# Mutating a minibinder against thiamine pyrophosphokinase

The target is thiamine pyrophosphokinase from Agaricales.

Target sequence: MTISKNWTVDFLTSHESPHKRALVILNQPFSFDLLERVWDSSHWHCCADGGANRLLEVTAGTDKFIPDLIKGDLDSLKSNVQQHYSALGVPVIKDPDQDSTDLMKCIASLEEKEARDGQRYDIVILGGLAGRLDQTIHLLSYLHKLRKSRDDVFAVTDDNIGWVLDSNTP

Starting binder sequence: DSYYEIRLLAQFDVEVRNLKEASEVGYRYRRENGLLNAGNGYIFIINEAVEAPQGLTRIRADLFFVRDLSDQ

Computed backbone of the complex, before any changes:
């Protein structure tokens, strides 16, 4: 068995782009090493609902990893996690829309920020390429949708990295 | 609930220097198989990567095709 020491993340962190990078943290397991690398290469950091639980669990003992936003239907967000980040000034936004995923809700907030800033962000999704099959398939489809409006969209886990090849010419 | 078509098109075991070269592996496969004209959902996934000589990385990667059939 080959164990990547965040080598697949090194492809991502060494990738040159003229755009700022947004990180969206999903409610799936990740190592501290992976988190630190994608966090440090990103300019905006958002937790999709229970992704904030994961963030607090992995980063206990440091206050470096303060997200810009926590958003979702908030069904999986633990109350102590919400209290912790709220006390640090993090907006925690409930969006109960049942026709969109928490990832989609975070992206909607990113799009509002992009309109204010006048620029597009690349997107890195921490999680989504593992776990429940139905959620993974939905993610793959959603990556193509996102790619239509921005140059680079990545999903990354401790085990893999995926991205869209929708360009018709190399 | 949505319906999806998902196909594993190819698997690769190659040496590349960076993400651009990894992407070219996927694009070359599409070109050689007549797939460049489709605005379809192609996803490239690296599942393993190990250091190789001369600044290269040996990767194992999958090329998937994903299409949302809910739009049909």
């Amino acid at each position: 068995m080959t164990i990547s020491k965040n080598w697949t993340v090194d492809f991502l962190t060494s990738h040159e782009s003229p755009h700022k990078r947004a990180l969206v943290i999903l409610n799936q397991p990740f190592s501290f090493d992976l988190l630190e690398r994608v966090w440090d290469s990103s300019h905006w950091h958002c937790c999709a609902d229970g992704g904030a639980n994961r963030l607090l669990e992995v980063t206990a003992g440091t206050d470096k990893f303060i997200p810009d936003l926590i958003k979702g239907d908030l069904d999986s967000l633990k109350s102590n996690v919400q209290q912790h980040y709220s006390a640090l000034g993090v907006p925690v936004i409930k969006d109960p829309d049942q026709d969109s995923t928490d990832l989609m809700k975070c992206i909607a907030s990113l799009e509002e920020k992009e309109a204010r800033d006048g620029q597009r962000y690349d997107i890195v999704i921490l999680g989504g390429l593992a776990g429940r099959l139905d959620q993974t398939i939905h993610l793959l489809s959603y990556l193509h949708k996102l790619r239509k409006s921005r140059d680079d969209v990545f999903a990354v886990t401790d085990d893999n990295i995926g991205w869209v090849l929708d360009s018709n010419t190399p | 609930d949505s319906y999806y078509e998902i196909r594993l098109l190819a698997q690769f075991d190659v040496e590349v220097r960076n993400l651009k070269e990894a992407s070219e592996v996927g694009y070359r496969y599409r070109r050689e198989n007549g797939l460049l004209n489709a605005g379809n959902g192609y996803i490239f996934i690296i599942n393993e990567a190990v250091e190789a000589p001369q600044g290269l990385t040996r990767i194992r990667a999958d090329l998937f095709f994903v299409r949302d059939l809910s739009d049909q």

All structures and changes in binding described here are predicted by a computational model, and none is measured.

## 1. N40P and I45S

Against the target, the N40P/I45S variant is predicted to perform worse than the starting design, which remains the current lead. Both binder positions, one in a loop and one in strand 2, meet the target only lightly before and after. The backbone of binder Y42 loses its hydrogen bond to target D166. Proline may constrain the loop, and serine favors a strand less than isoleucine does, but their effects cannot be separated.

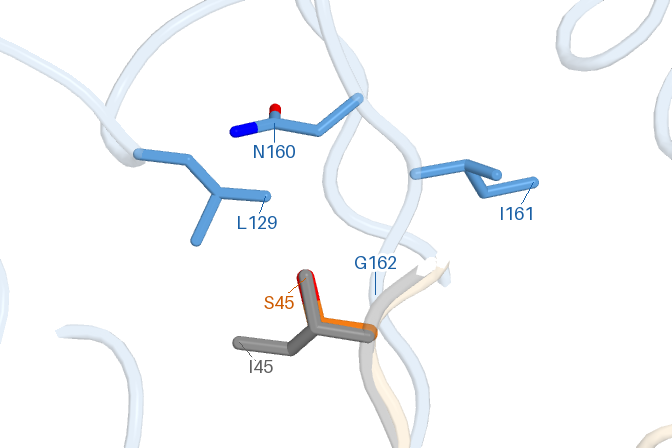
I45S near target L129, N160, I161 and G162, with the old side chain gray, the new one orange and target residues blue. These views use one predicted model apiece and draw its polar contacts as dashes; the text goes by what most predictions agree on, which may be fewer bonds.

## 2. A38F

For A38F, predicted binding shows no clear movement, and the mutation is dropped. Neither alanine nor phenylalanine at this binder loop position makes lasting contact with the target, so the added hydrophobic surface apparently has nothing to bind.

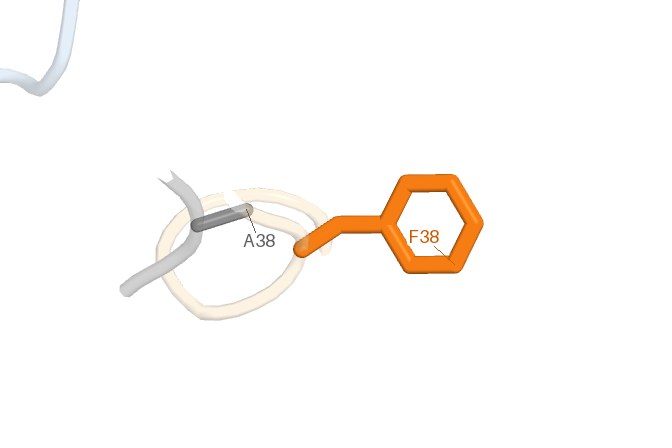
A38F, with no target residue close enough to be drawn.

## 3. S23L

S23L seems to diminish predicted affinity and is set aside. In helix 1, binder S23 forms a hydrogen bond to target W163. Leucine trades this for nonpolar contact with target W163 and L165, while binder A22 and L19 lose touch with target W163 and F154, respectively. A small polar residue probably lets the helix sit closer.

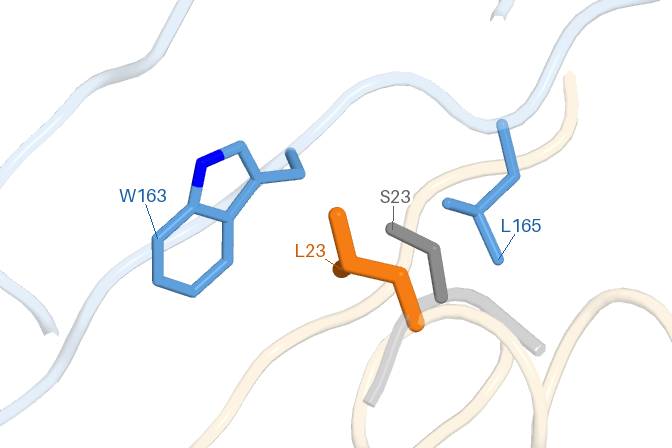
S23L beside target W163 and L165.

## 4. Y42F

The Y42F variant performs better in the model than the starting design and becomes the current lead. Either ring in binder strand 2 rests against target L165, and the backbone pairing with that residue persists. The backbone hydrogen bond from position 42 to target D166 disappears, while binder R30 gains one to the backbone of D166. Elsewhere, packing is both gained and lost. Since only a hydroxyl is removed, the site may prefer a less polar ring.

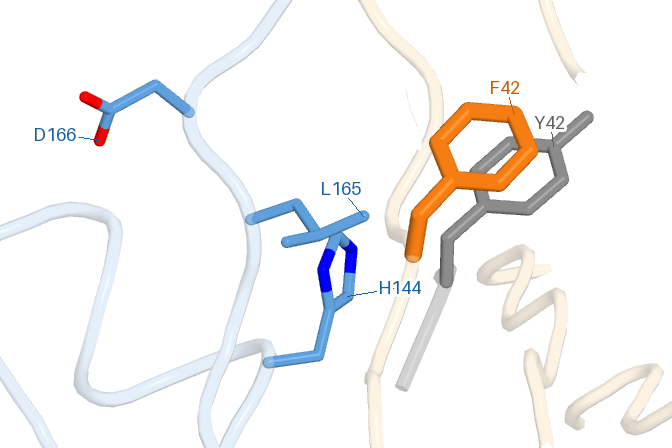
Y42F with target H144, L165 and D166.

## 5. Y27R

With Y27R, computed binding moves downward, and the current lead stands. Binder Y27, in helix 1, lies against target N168, T169 and P170, whereas arginine only grazes target L165. Losing that ring contact may account for the decline in this background, even though binder V16 and I59 gain contact with target F11.

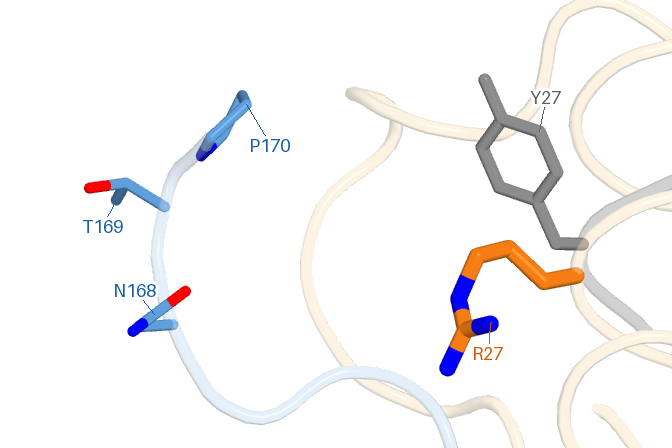
Y27R near target N168, T169 and P170.

## 6. S2E and N40D

Together, S2E and N40D seem to enhance predicted affinity, and both join Y42F in the current lead. Binder S2 has no stable partner, but glutamate in this loop forms a salt bridge with target K145. Binder D40, like the asparagine before it, only skims the target. Binder T57 and I59 also gain contact with target F11, and binder F64 with target L140. Charge pairing is a plausible contributor, although neither mutation is tested alone.

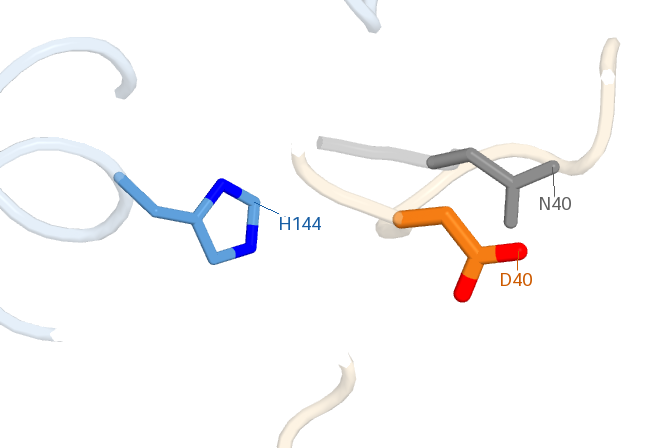
N40D beside target H144.

## 7. F64I

The F64I variant is predicted to perform on par with the current lead and is not kept. Binder F64, in strand 3, leans on target L140, which isoleucine scarcely reaches. This contact appears dispensable, perhaps because other binder side chains also cover that leucine.

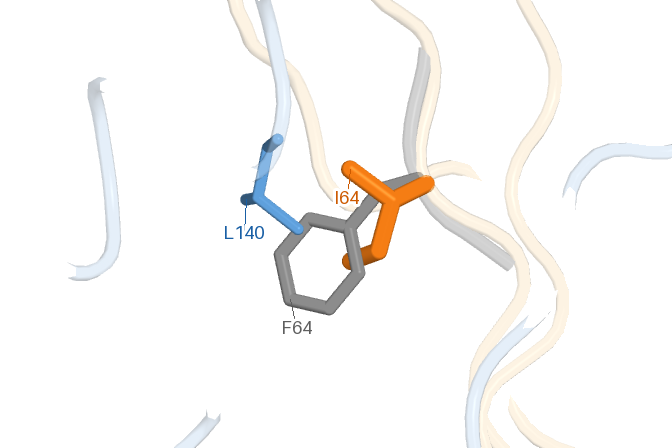
F64I beside target L140.

## 8. K20E and Y27R

For K20E with Y27R, modelled binding stays about level, and neither is carried forward. Binder position 20, in helix 1, has no regular target partner with either charge. In the current lead, binder Y27 only brushes the target, as does its replacement, so there may be little ring contact left to lose. Binder R17 and G55 give up backbone hydrogen bonds to target M1 without evident cost.

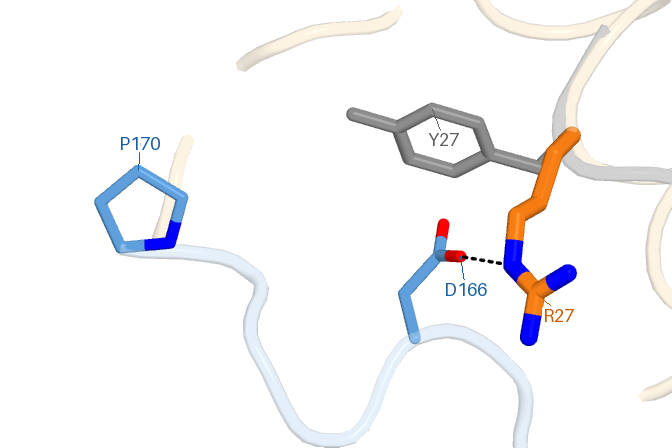
Y27R with target D166 and P170.

## 9. G41L

G41L seems to diminish predicted affinity sharply and is rejected. Binder G41, in strand 2, lies just within reach of target H144. Leucine presses against that histidine, but the whole binder shifts, and its I45 leaves target L129 and G162 for N160. The likely reading is that the original arrangement has no room for a bulky side chain here.

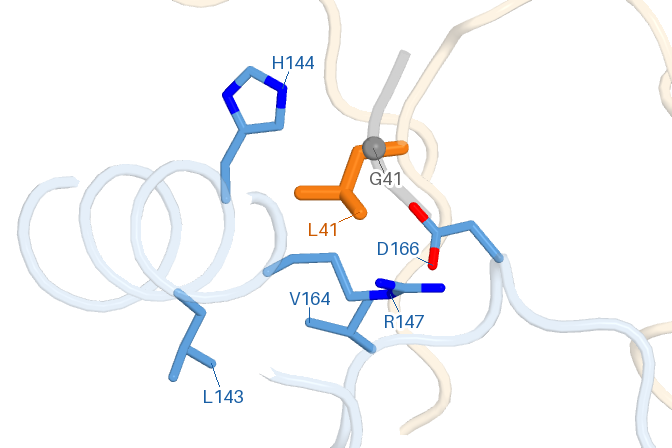
G41L among target L143, H144, R147, V164 and D166.

## 10. Y27R

Against the target, the Y27R variant is expected to perform about as well as the current lead, which is retained. Arginine replaces the tyrosine's faint contacts with a salt bridge to target D166. A charge pair at the rim competes with water, which may explain the lack of gain. The contrast with step 5 suggests that this mutation costs something only when the tyrosine is well seated.

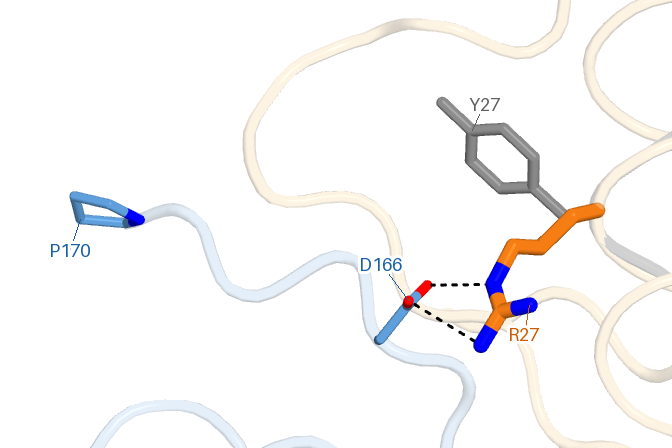
Y27R near target D166 and P170.

## 11. I6V and E51R

For I6V with E51R, the predicted direction of binding is downward, and both are discarded. In strand 1, binder I6 spans target I137 and L140, while the shorter valine reaches only I137. Binder position 51, in strand 2, moves from target I3 to W7, and target K145 exchanges binder E2 for D68 as its salt bridge partner. Thinner hydrophobic coverage could explain the loss, but so could the charge reversal.

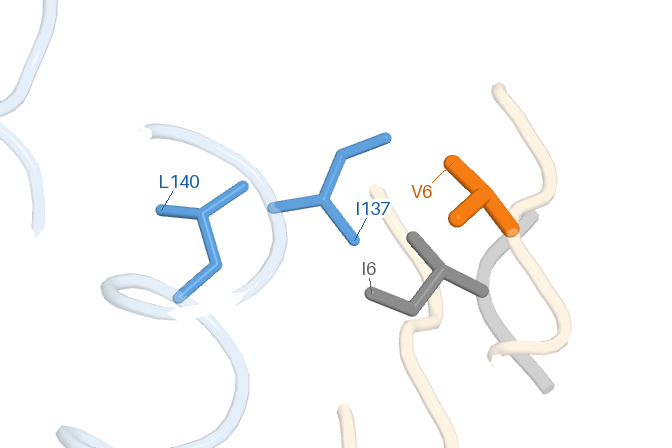
I6V with target I137 and L140.

## 12. F44Y and I46A

F44Y and I46A together seem to weaken modelled affinity greatly, so the current lead is unchanged. Both strand 2 positions keep their backbone hydrogen bonds, to target W163 and I161 respectively. However, alanine gives up the isoleucine's side-chain contacts with target W7, F11, I161 and W163, and binder Y44 loses target L165. Emptying that hydrophobic cluster is a likely cause, though the added hydroxyl may share the blame. Backbone pairing alone appears insufficient.

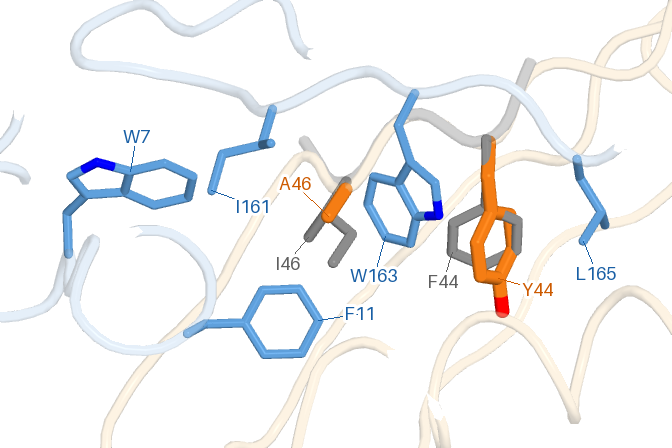
I46A and F44Y with target W7, F11, I161, W163 and L165.

## 13. E51L

The E51L variant roughly matches the current lead in computed binding and is not adopted. Binder E51 rests on target I3, while leucine, although more hydrophobic, makes only glancing contact. The binder's backbone hydrogen bonds to target M1 also lapse, suggesting that the target's extreme N-terminus contributes little.

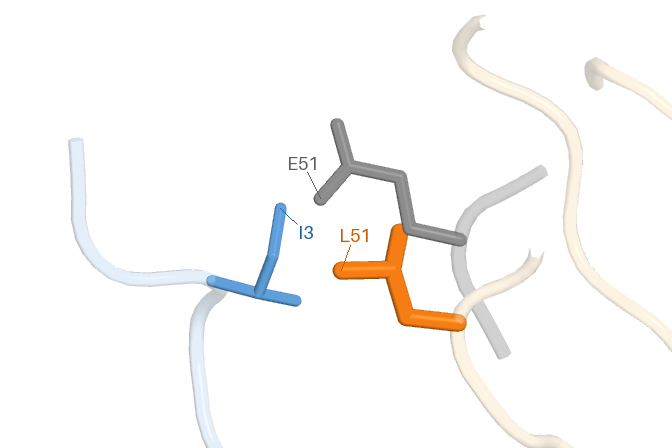
E51L beside target I3.

## 14. S23W

With S23W, predicted binding falls steeply, and serine stays. Tryptophan touches target H15, F154 and W163 but forfeits the hydrogen bond to W163, and binder L19 again loses target F154. As with leucine in step 3, added bulk seems a poor exchange for a hydrogen bond and undisturbed neighbors.

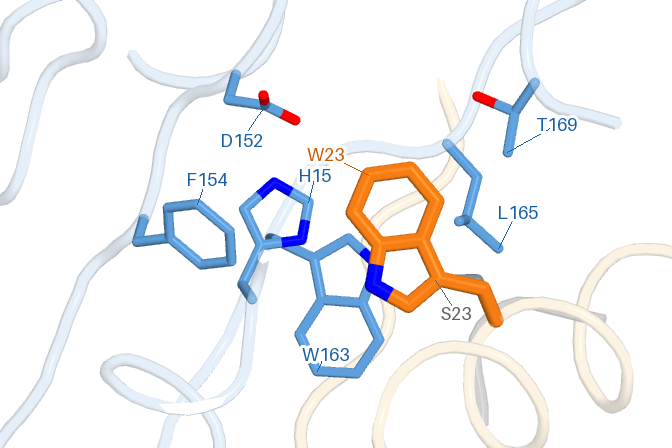
S23W among target H15, F154, W163 and L165.

## 15. N37D and I43L

N37D with I43L seems to lower predicted affinity, and the pair is dropped. Binder loop position 37 loses its slight contact with target S167. In strand 2, leucine at position 43 keeps target L140 but exchanges L143 for W163. Binder E2 loses its salt bridge, and new hydrogen bonds from binder D40 to target S167 do not rescue the variant. Isoleucine's branching may fit better, although this step does not isolate it.

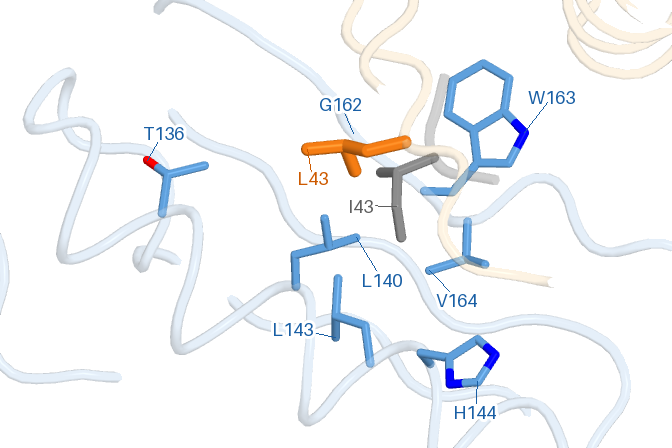
I43L among target L140, L143, H144, W163 and V164.

## 16. I6R

Against the target, the I6R variant is predicted to fare worse than the current lead and is not kept. Arginine retains contact with target I137 but loses L140, and the salt bridge from binder E2 to target K145 breaks. The valine variant in step 11 shows these same losses, suggesting that the site suits a nonpolar side chain long enough to span both hydrophobic residues.

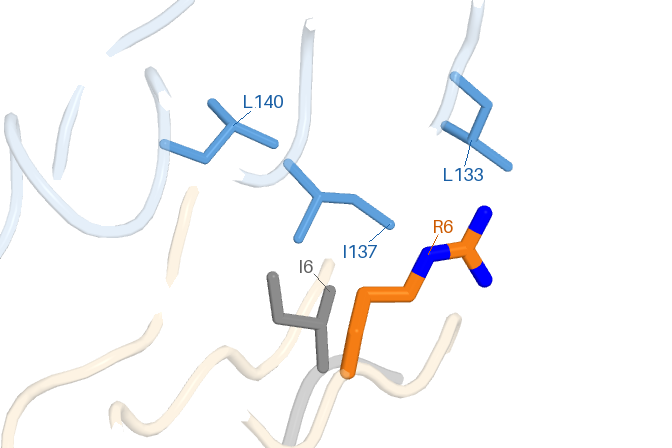
I6R with target L133, I137 and L140.

## 17. I46W and A49S

For I46W with A49S, computed binding drops far below that of the current lead, and both are rejected. Tryptophan keeps the backbone pairing and most of the isoleucine's partners, but meets target T8 in place of W7. Farther along binder strand 2, serine loosens the contact that A49 makes with target W7. Excess bulk, added polarity or both may spoil the fit around that ring.

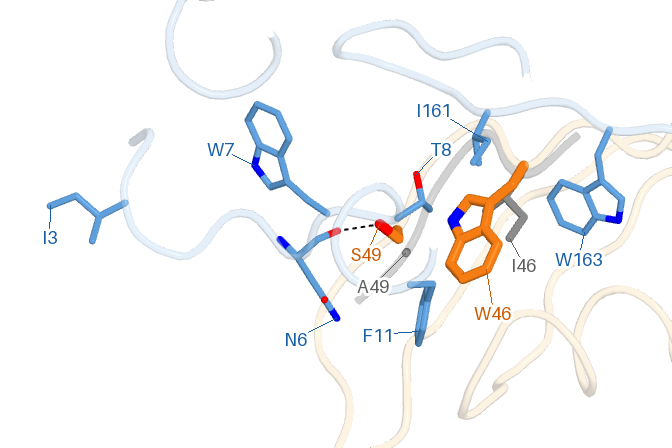
I46W and A49S with target W7, T8, F11, I161 and W163.

## 18. E2D and L19H

E2D and L19H together seem to reduce modelled affinity, and neither is retained. Binder D2 preserves the salt bridge to target K145. In helix 1, binder L19 nestles among target F11, H15, F154 and W163, whereas histidine holds only W163. The contacts point to a polar ring being ill suited to this aromatic patch, though a cost from the shorter acid cannot be excluded.

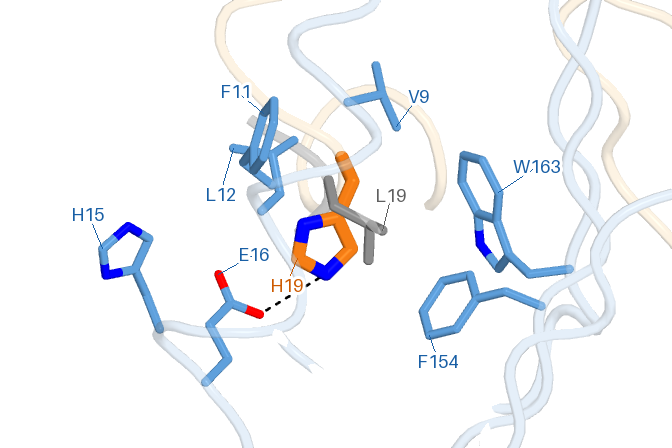
L19H among target F11, H15, F154 and W163.

## What the target wants from a binder

The best design overall carries S2E, N40D and Y42F. It is predicted to bind far better than the starting design, and its interface is modelled with confidence.

Final binder sequence: DEYYEIRLLAQFDVEVRNLKEASEVGYRYRRENGLLNAGDGFIFIINEAVEAPQGLTRIRADLFFVRDLSDQ

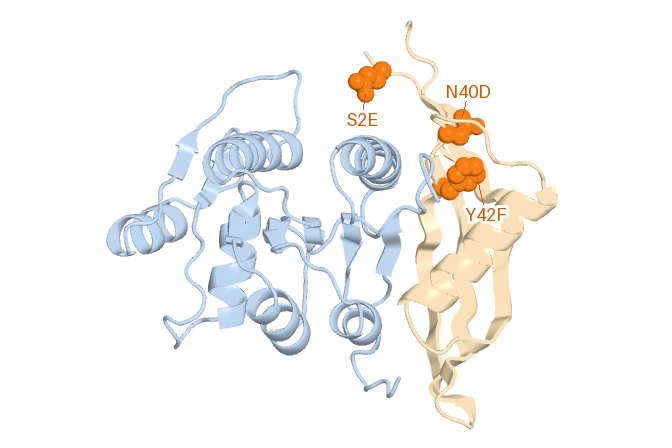
The final complex, with the target pale blue, the binder pale orange and side chains that differ from the start as orange spheres.

The predictions favor a binder strand that pairs with the backbone of target I161, W163 and L165 and covers the surrounding surface with closely fitted hydrophobic side chains. On the binder, this means phenylalanine at 42 and, on the evidence of paired mutations, phenylalanine at 44 and isoleucine at 43 and 46. On the flanks, binder I6 spans target I137 and L140, and binder L19 fills the aromatic patch around target F11 and W163.

They also favor small residues at particular binder sites: glycine at 41, and serine at 23 for its hydrogen bond to target W163. Acidic residues at binder positions 2 and 40 help as a pair, with the former reaching target K145.

The changes to avoid, by these predictions, are bulk at binder positions 23 and 41, arginine at 6, and probably a polar residue at 19 or a much smaller or larger one at 46. The substitutions tried at binder positions 20, 27, 38, 51 and 64 bring no predicted gain.